An antibody Fv against an ArsR-type helix-turn-helix protein

A tyrosine, set in a helix with a valine and an arginine, is the landmark of this site on an HTH arsR-type domain-containing protein from Syntrophobacteraceae. Nearby loops and helices supply glutamates and glutamines. Every structure and binding effect described here was computed, and none was measured.

Target sequence: MSENSLTVLETEQLQRAADILKTVAHPTRLQIIDLLEQGERTVSELCQSLGTQQPYTSQQLNLMKSKGILSSRREGNQVYYAIANYSVVKVIRCVRQQVGGAEKGAEECVKEFNSKPSS

Starting Fv: VH: QVQLVQSGAEVKKPGESVKVSCKASGYTNLHNFLHWVRQAPGQGLEWMGWIIFNTGETQYNEKFKGRVTITADKSTSTAYMELSSLRSEDTAVYYCARFGLLSGYWGQGTTVTVSS VL: DIQMTQSPSSLSASVGDRVTITCKASQNVNFYLAWYQQKPGKAPKLLISSGNYLASGVPSRFSGSGSGTDFTLTISSLQPEDFATYFCQQYKPRPPTFGQGTKVEIK

The two are predicted to dock like this:
């Protein structure tokens, strides 16, 4: 792989990472991700948990799906959403743990980012 | 910080019902699934159903259809699992549990013994 | 339902051995997979969540890998307290299902 090719990939990776972070930097979208950490949920279940209307909730879900953060599947009349991007979950976990004041969680978060394995 | 504390052991006869409680403490989110899982002596883990505290929505394992009822009391943060028409093969330890990408919490278990 | 198949169903090992247990899901479970350790008479203890996230207080000799359908639990250097039964479990969660377990016995 040439040096120029590596530089181009890093730039695109950074822009994609920034776009993902911009997308999840929203209270409702963060709460959706938190709910989906426990398993997939229907749009109706998410609406009930969030106290939001279905058109608004669907808009939030479709945005995150378009960015590859979520995936969806259809079963009968229901659409189920699930987490598709584990790296986003790790970042959000770190943020939640630091905001919540959990020192142990913060230490584990730092260890995961610092100990990225080589392949 | 989340703790799940279950009610004590039960001894029942065939045909009776049992109701096991699971009180959640240290929790922050009533939108979580709360699962019930059982384990017969020497056997693997068997999922029975789940409830979402806030909505009361449930899903049951079809094996137990008509015999299991899961309910929740949001004000006490307590879930209940009732299994009716007990049989000797229902002798097991019954657990409540929460699963997640970042965590997993299990109650201490409730032994239910069904014998004549 | 998503079937979870563990391999092997049992193994014998010595203290210090590297132990590998595999878990295969019949369908994609994304990262909704956990590994548990269970000793007789005790509730399952979480070791790994999200396929590879080491739970709080769990020794670093435990590690998890994989995503989607194929997952592995590794114990890099088996200790006397590690002789137990290990379960994988998916929680995607409709319904959640468990592997049949792997009993790790002292050789």
């Amino acid at each position: 792989m040439s040096e120029n090719s590596l530089t181009v990939l890093e730039t695109e990776q950074l822009q994609r990472a920034a776009d993902i972070l911009k997308t999840v930097a929203h209270p409702t979208r963060l709460q959706i991700i938190d709910l989906l950490e426990q398993g997939e949920r229907t749009v109706s279940e998410l609406c009930q948990s969030l106290g939001t209307q279905q058109p608004y909730t669907s808009q939030q879900l479709n945005l995150m799906k378009s960015k590859g953060i979520l995936s969806s599947r259809r079963e009968g009349n229901q659409v189920y959403y699930a987490i598709a991007n584990y790296s986003v979950v790790k970042v959000i976990r770190c943020v939640r743990q630091q905001v919540g004041g959990a020192e142990k969680g913060a230490e584990e978060c730092v260890k995961e980012f610092n100990s990225k394995p080589s392949s | 910080q989340v703790q799940l504390v279950q009610s004590g052991a039960e001894v029942k006869k065939p045909g009776e019902s049992v109701k096991v409680s699971c009180k959640a403490s240290g929790y922050t989110n009533l939108h979580n699934f709360l699962h019930w899982v059982r384990q017969a002596p020497g056997q693997g883990l068997e999922w029975m159903g789940w409830i979402i505290f806030n909505t009361g929505e449930t899903q049951y394992n079809e094996k137990f259809k008509g015999r299991v009822t899961i309910t929740a009391d949001k004000s006490t943060s307590t879930a209940y699992m009732e299994l009716s028409s007990l049989r000797s093969e229902d002798t097991a330890v019954y657990y409540c549990a929460r699963f997640g990408l970042l965590s997993g919490y299990w109650g201490q278990g409730t032994t239910v013994t069904v014998s004549s | 339902d998503i079937q979870m198949t563990q391999s092997p169903s049992s193994l014998s090992a010595s203290v210090g051995d590297r132990v590998t247990i595999t878990c295969k899901a019949s369908q994609n479970v994304n990262f909704y997979l956990a590994w548990y350790q269970q000793k007789p008479g005790k509730a399952p203890k979480l070791l790994i969540s999200s396929g590879n996230y080491l739970a709080s207080g769990v020794p670093s000799r435990f590690s998890g890998s994989g995503s989607g359908t194929d997952f592995t639990l590794t114990i890099s250097s088996l200790q006397p307290e590690d002789f137990a039964t290990y379960f994988c479990q998916q929680y995607k969660p409709r319904p959640p299902t468990f592997g049949q377990g792997t009993k790790v016995e002292i050789k």

Numbering is sequential along each chain. Antibody residues are marked heavy-chain or light-chain, and all others belong to the target. Each design was built on the current lead and compared with it, beginning with the starting Fv.

Heavy-chain G100S, in CDR-H3, gave a predicted gain and became the current lead. The glycine had grazed Glu37 and Gln38, and the serine held no lasting contact. Elsewhere, light-chain Ser50 gained a hydrogen bond to Arg93 and light-chain Tyr91 met Gln38, while CDR-H1 lost contacts. The benefit was probably indirect, perhaps through a less flexible loop.

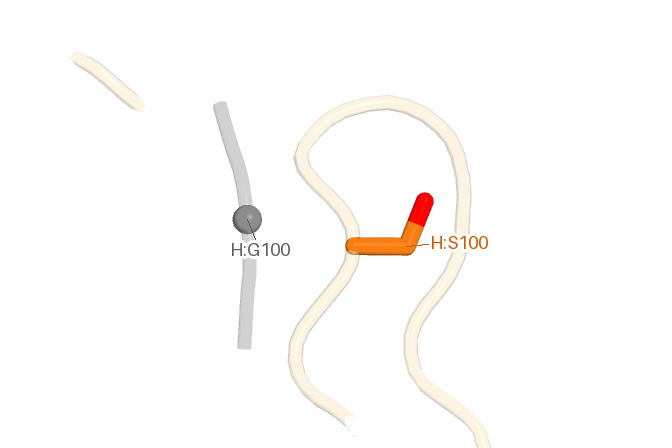
Heavy-chain G100S, with the old binder overlaid on the new pose and no target residue near enough to draw; close-ups show old side chains gray, new ones orange and target residues blue. Here and below, any dashes link polar atoms that lie close in one sampled model; the text follows the consensus of the predictions, so the two can differ.

Heavy-chain F99Y with light-chain K92L/P93S, all in the CDR3 loops, was predicted to bind more tightly and was carried forward. Light-chain Lys92 had rested against Glu40, whereas the leucine formed a backbone-to-backbone hydrogen bond with it. The other changed positions had little contact before or after, and CDR-H2 settled against Arg41 and Gln48. No single change could be credited.

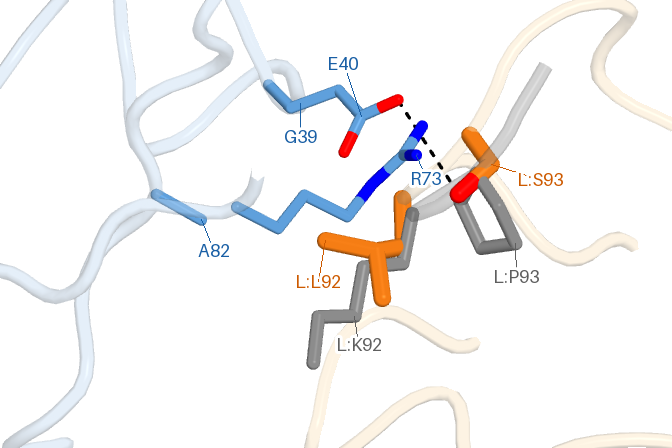
Light-chain K92L/P93S with target Gly39, Glu40, Arg73 and Ala82.

Light-chain N52S/Y53S/L92R made the modelled interaction weaker. In CDR-L2, light-chain Ser52 lacked the asparagine's hydrogen bond to Tyr86, although light-chain Ser53 bonded to Tyr86 and Arg93. Light-chain Arg92 kept the backbone bond but brought positive charge near Arg73. That repulsion, or losing the aromatic ring against Arg93, may have contributed.

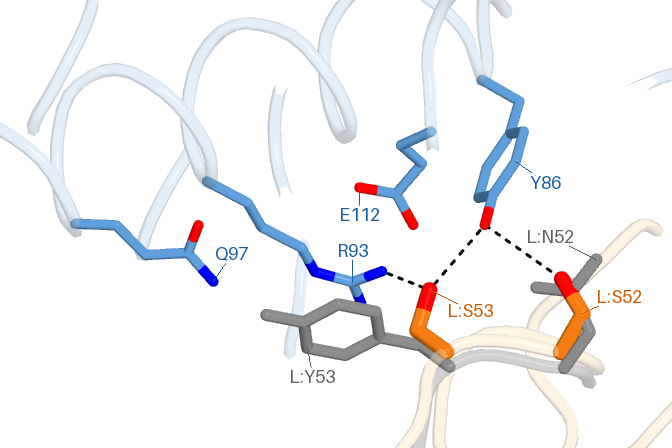
Light-chain N52S/Y53S with target Tyr86, Arg93, Gln97 and Glu112.

Heavy-chain H31N/E57K with light-chain Y91F left predicted binding about level, and the current lead stayed. In CDR-H1, the asparagine added contacts with Leu35 and Arg41 to the histidine's contact with Ser49. In CDR-H2, the lysine exchanged a hydrogen bond to Gln48 for a salt bridge with Glu45. The phenylalanine still lay against Gln38. The pose shifted, and gains apparently offset losses.

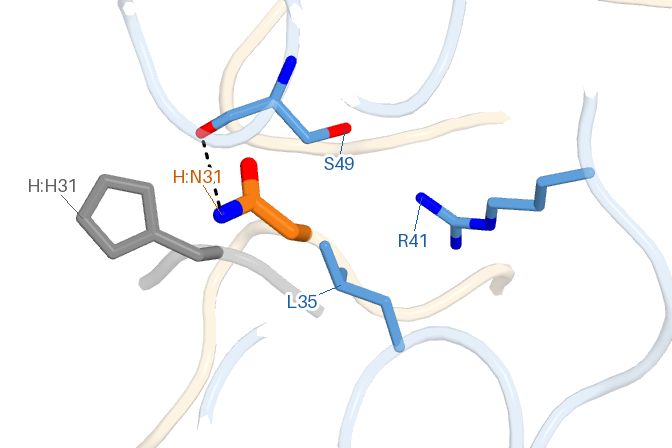
Heavy-chain H31N with target Leu35, Arg41 and Ser49, the old binder overlaid on the new pose.

For light-chain S50D/Y53F/R94K, the predicted effect was negative. The aspartate turned a hydrogen bond with Arg93 into a salt bridge, and the phenylalanine still covered that arginine. The lysine, in CDR-L3, kept the salt bridge to Glu45 but sat near positively charged Arg41. The pose moved too, so an added charge pair did not guarantee a better overall fit.

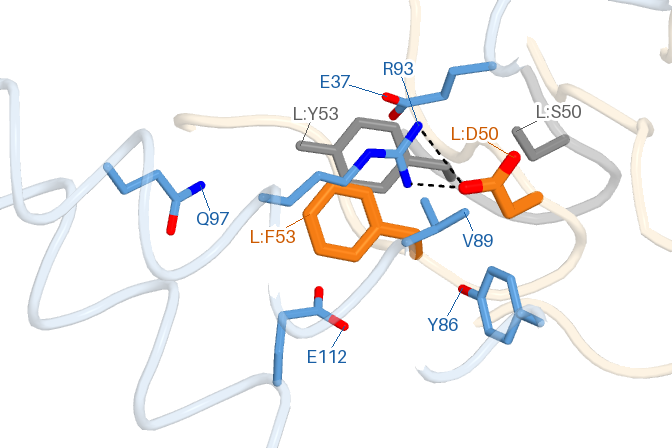
Light-chain S50D/Y53F with target Glu37, Tyr86, Val89, Arg93, Gln97 and Glu112.

Heavy-chain H31N alone made no appreciable predicted difference. The histidine's contact with Ser49 gave way to glancing contacts with Leu35 and Gln38. The asparagine's earlier hydrogen bonds therefore seemed to depend on the shifted pose.

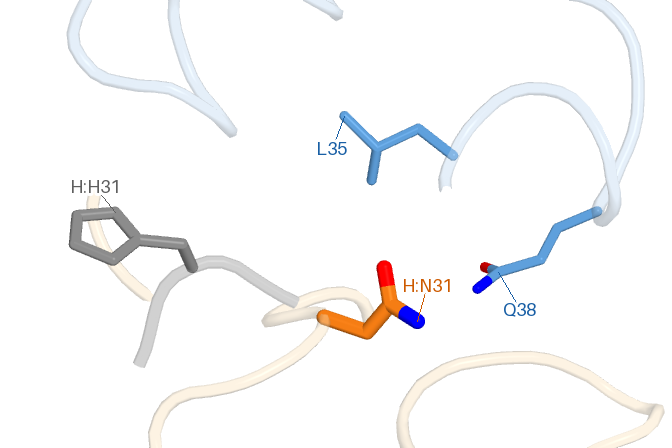
Heavy-chain H31N with target Leu35 and Gln38, the old binder overlaid on the new pose.

Heavy-chain E57L with light-chain Y53S/L92Y was inferior by the score. The leucine touched Glu45 and Gln48 but could not supply the glutamate's hydrogen bond. Light-chain Ser53 again replaced ring packing with bonds to Tyr86 and Arg93, while light-chain Asn52 lost its bond to Tyr86. Light-chain Tyr92 gave up the backbone bond to Glu40. Any of these could have mattered.

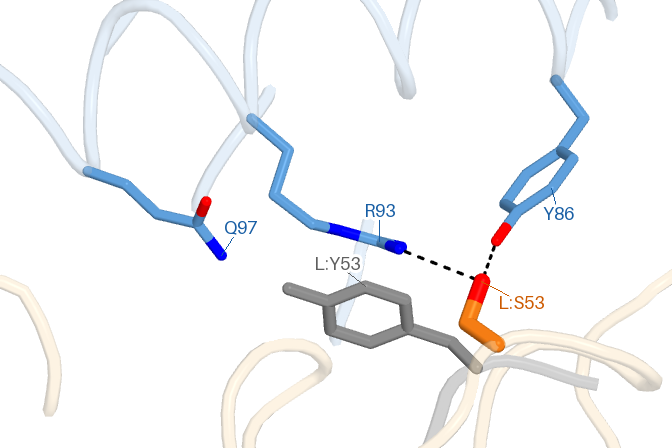
Light-chain Y53S with target Tyr86, Arg93 and Gln97.

With heavy-chain E57K alone, the modelled interaction was essentially unchanged. The lysine leaned on Gln48 without the glutamate's hydrogen bond, and no salt bridge to Glu45 formed this time. Neither that bond nor the sign of the charge appeared important.

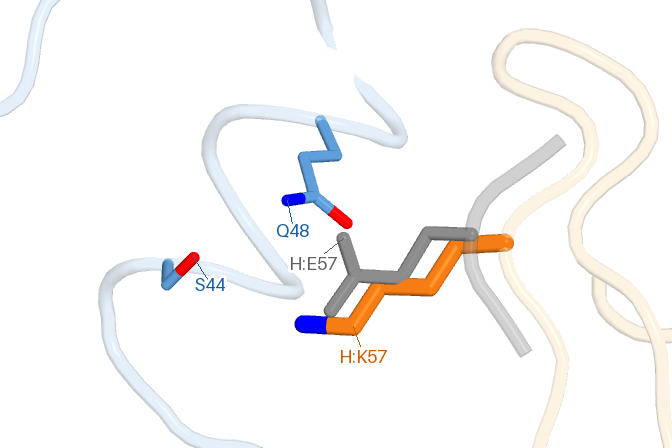
Heavy-chain E57K with target Ser44 and Gln48.

Light-chain S56I/S93G/R94K brought a large predicted loss. The isoleucine, in CDR-L2, only brushed Glu112 where the serine had made no stable contact, and the glycine remained marginal to Glu40. The lysine again paired with Glu45 while approaching Arg41. The pose shifted and CDR-H2 lost packing against Gln48. Glycine may have loosened CDR-L3, but the cause was not isolated.

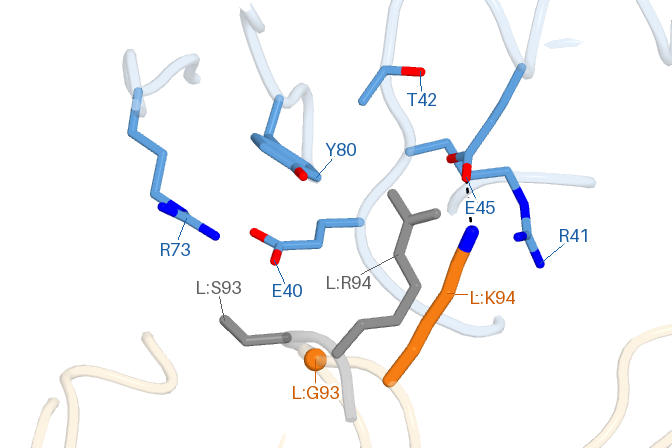
Light-chain S93G/R94K with target Glu40, Arg41, Thr42, Glu45, Arg73 and Tyr80.

Light-chain S93K was about even by the score. The serine had skimmed Glu40 and Arg73, and the longer lysine pressed against both. Its extra packing may have been cancelled by repulsion from Arg73.

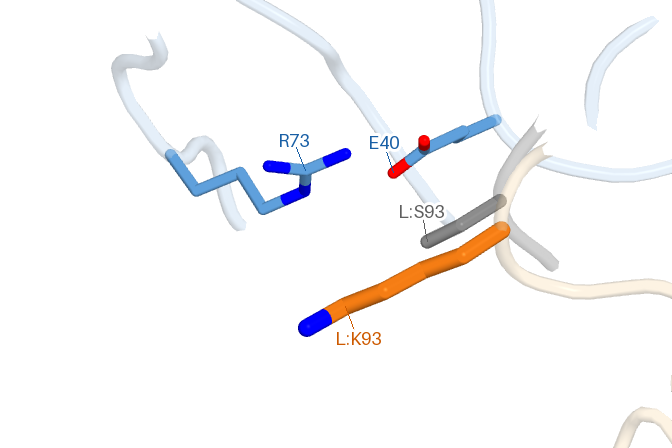
Light-chain S93K with target Glu40 and Arg73.

Light-chain Y91R was predicted to bind more weakly. The tyrosine had lain against Gln38, whereas the arginine only grazed Gln38, Gly39 and Glu40. Heavy-chain Ser100 also lost the contact with Gln38 that it had in the current lead. Since phenylalanine had preserved the packing at light-chain position 91, a flat ring probably suited this spot.

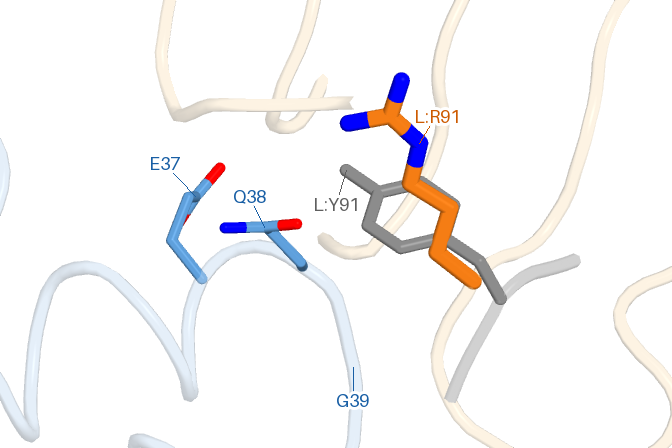
Light-chain Y91R with target Glu37, Gln38 and Gly39.

Heavy-chain T55L with light-chain Y32D/S56R had a strongly negative predicted effect. The Fv could not be placed reliably, so its new contacts were unknown. Light-chain Tyr32, in CDR-L1, had hydrogen-bonded to the backbone of Leu36 and Ile83 while nestling against Leu36, Glu37, Gly39 and Ala82. A short aspartate would hardly fill that space. Leucine also removed the hydroxyl with which heavy-chain Thr55 had bonded to Gln48, whereas light-chain Ser56 had no steady contact to lose.

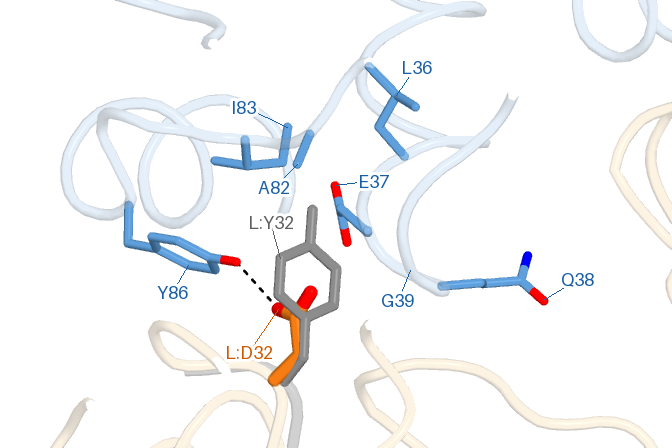
Light-chain Y32D with target Leu36, Glu37, Gln38, Gly39, Ala82, Ile83 and Tyr86.

Light-chain Y32E/Y91G/R94S was predicted to bind far more weakly, with no dependable pose. These changes stripped away the ring beside Gly39, the ring against Gln38 and the charge paired with Glu45. The glutamate might also have been repelled by Glu37.

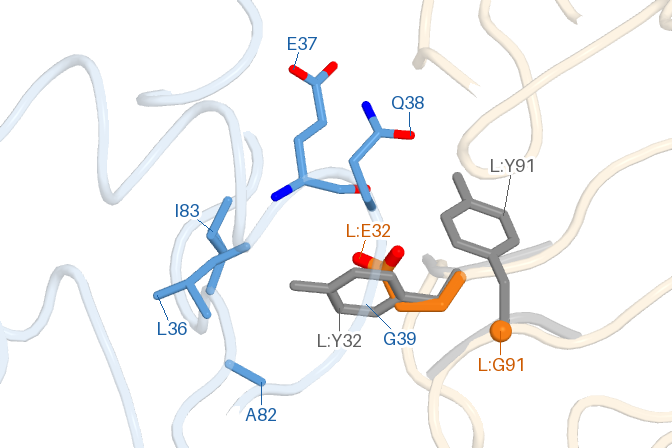
Light-chain Y32E/Y91G overlaid on the earlier pose, with target Leu36, Glu37, Gln38, Gly39, Ala82 and Ile83.

Light-chain L92W made the modelled interaction much weaker. Like tyrosine at this position, tryptophan lost the backbone bond to Glu40 and made only faint contact with Glu40 and Ala82. Light-chain Tyr32 also lost packing against Leu36 and Glu37. The bulky ring probably crowded the loop and disturbed that neighbouring tyrosine.

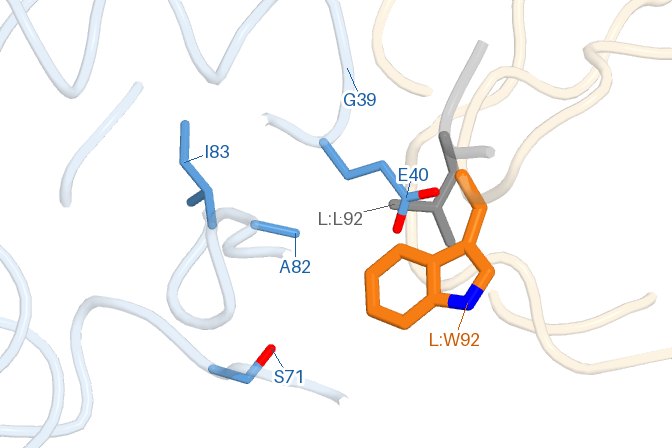
Light-chain L92W with target Gly39, Glu40, Ser71, Ala82 and Ile83.

Light-chain F31P, in CDR-L1, produced a predicted loss. Phenylalanine had spanned Ile83, Tyr86 and Val89, but proline reached only Tyr86. Poorer coverage of this hydrophobic patch was the likely reason, though proline also constrains the backbone.

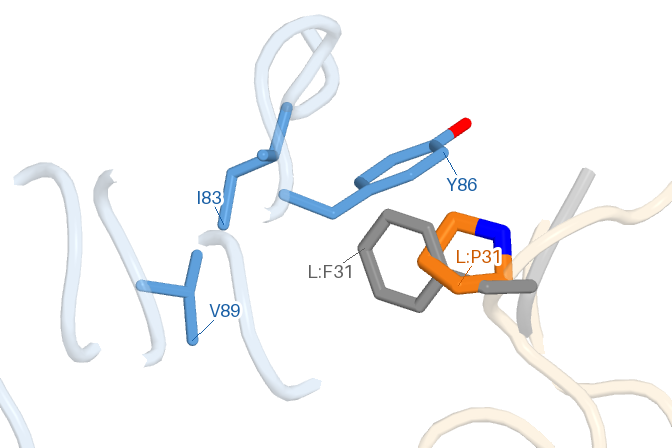
Light-chain F31P with target Ile83, Tyr86 and Val89.

Light-chain Y32H/S50G/L92M was far inferior by the score, and its placement was uncertain. Histidine kept a ring but lacked the tyrosine's reach toward the target backbone. Glycine removed the hydroxyl that had bonded to Arg93, and whether methionine preserved the bond to Glu40 could not be judged.

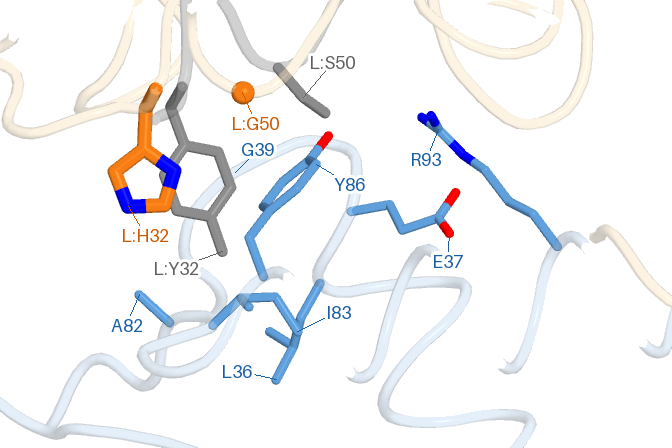
Light-chain Y32H/S50G with target Leu36, Glu37, Gly39, Ala82, Ile83, Tyr86 and Arg93.

Heavy-chain S100D with light-chain Y32R/S93A gave a large predicted loss and no trustworthy pose. The aspartate put a negative charge where serine had touched Gln38, close to Glu37, and the alanine replaced a peripheral serine. Arginine offered length without the tyrosine's flat ring. Every replacement of light-chain Tyr32 had coincided with an unreliable pose, suggesting an anchoring role, although none was tested alone.

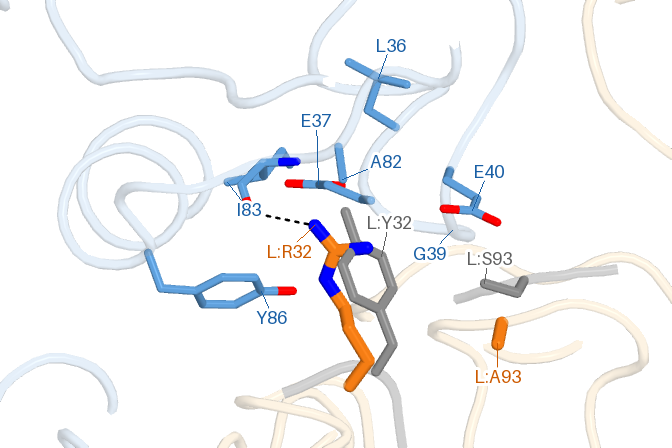
Light-chain Y32R/S93A with target Leu36, Glu37, Gly39, Glu40, Ala82, Ile83 and Tyr86.

The best design overall carried heavy-chain F99Y/G100S and light-chain K92L/P93S. It was far superior to the start by the score, and its interface was confidently predicted.

Final Fv: VH: QVQLVQSGAEVKKPGESVKVSCKASGYTNLHNFLHWVRQAPGQGLEWMGWIIFNTGETQYNEKFKGRVTITADKSTSTAYMELSSLRSEDTAVYYCARYSLLSGYWGQGTTVTVSS VL: DIQMTQSPSSLSASVGDRVTITCKASQNVNFYLAWYQQKPGKAPKLLISSGNYLASGVPSRFSGSGSGTDFTLTISSLQPEDFATYFCQQYLSRPPTFGQGTKVEIK

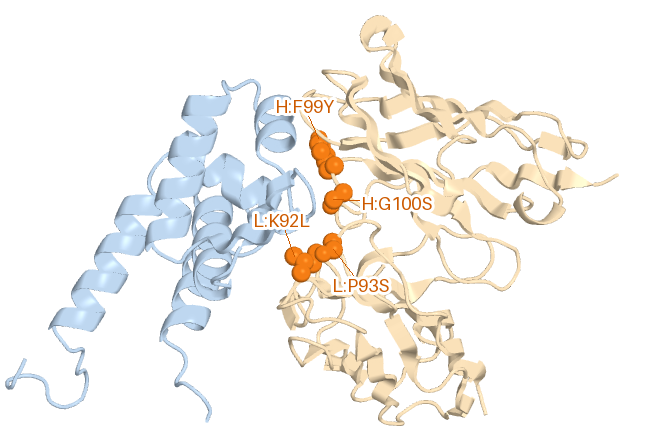
The final complex, with the target pale blue, the binder pale orange and side chains that differ from the start as orange spheres.

The predictions favored an interface carried largely by the light chain: tyrosine at light-chain 32 to reach the backbone of Leu36 and Ile83, phenylalanine at light-chain 31 over Ile83, Tyr86 and Val89, and an aromatic ring at light-chain 91 against Gln38. Leucine at light-chain 92 was compatible with the backbone bond to Glu40, and serine was preferred to glycine at heavy-chain 100. On less direct evidence, they favored light-chain Arg94 opposite Glu45, light-chain Ser50, Asn52 and Tyr53 around Tyr86 and Arg93, and heavy-chain Thr55 beside Gln48. Heavy-chain 31 and 57 and light-chain 93 tolerated the single changes tried. The predictions argued against bulky rings at light-chain 92, arginine at light-chain 91, proline at light-chain 31 and, by inference from combined changes, replacing light-chain Tyr32.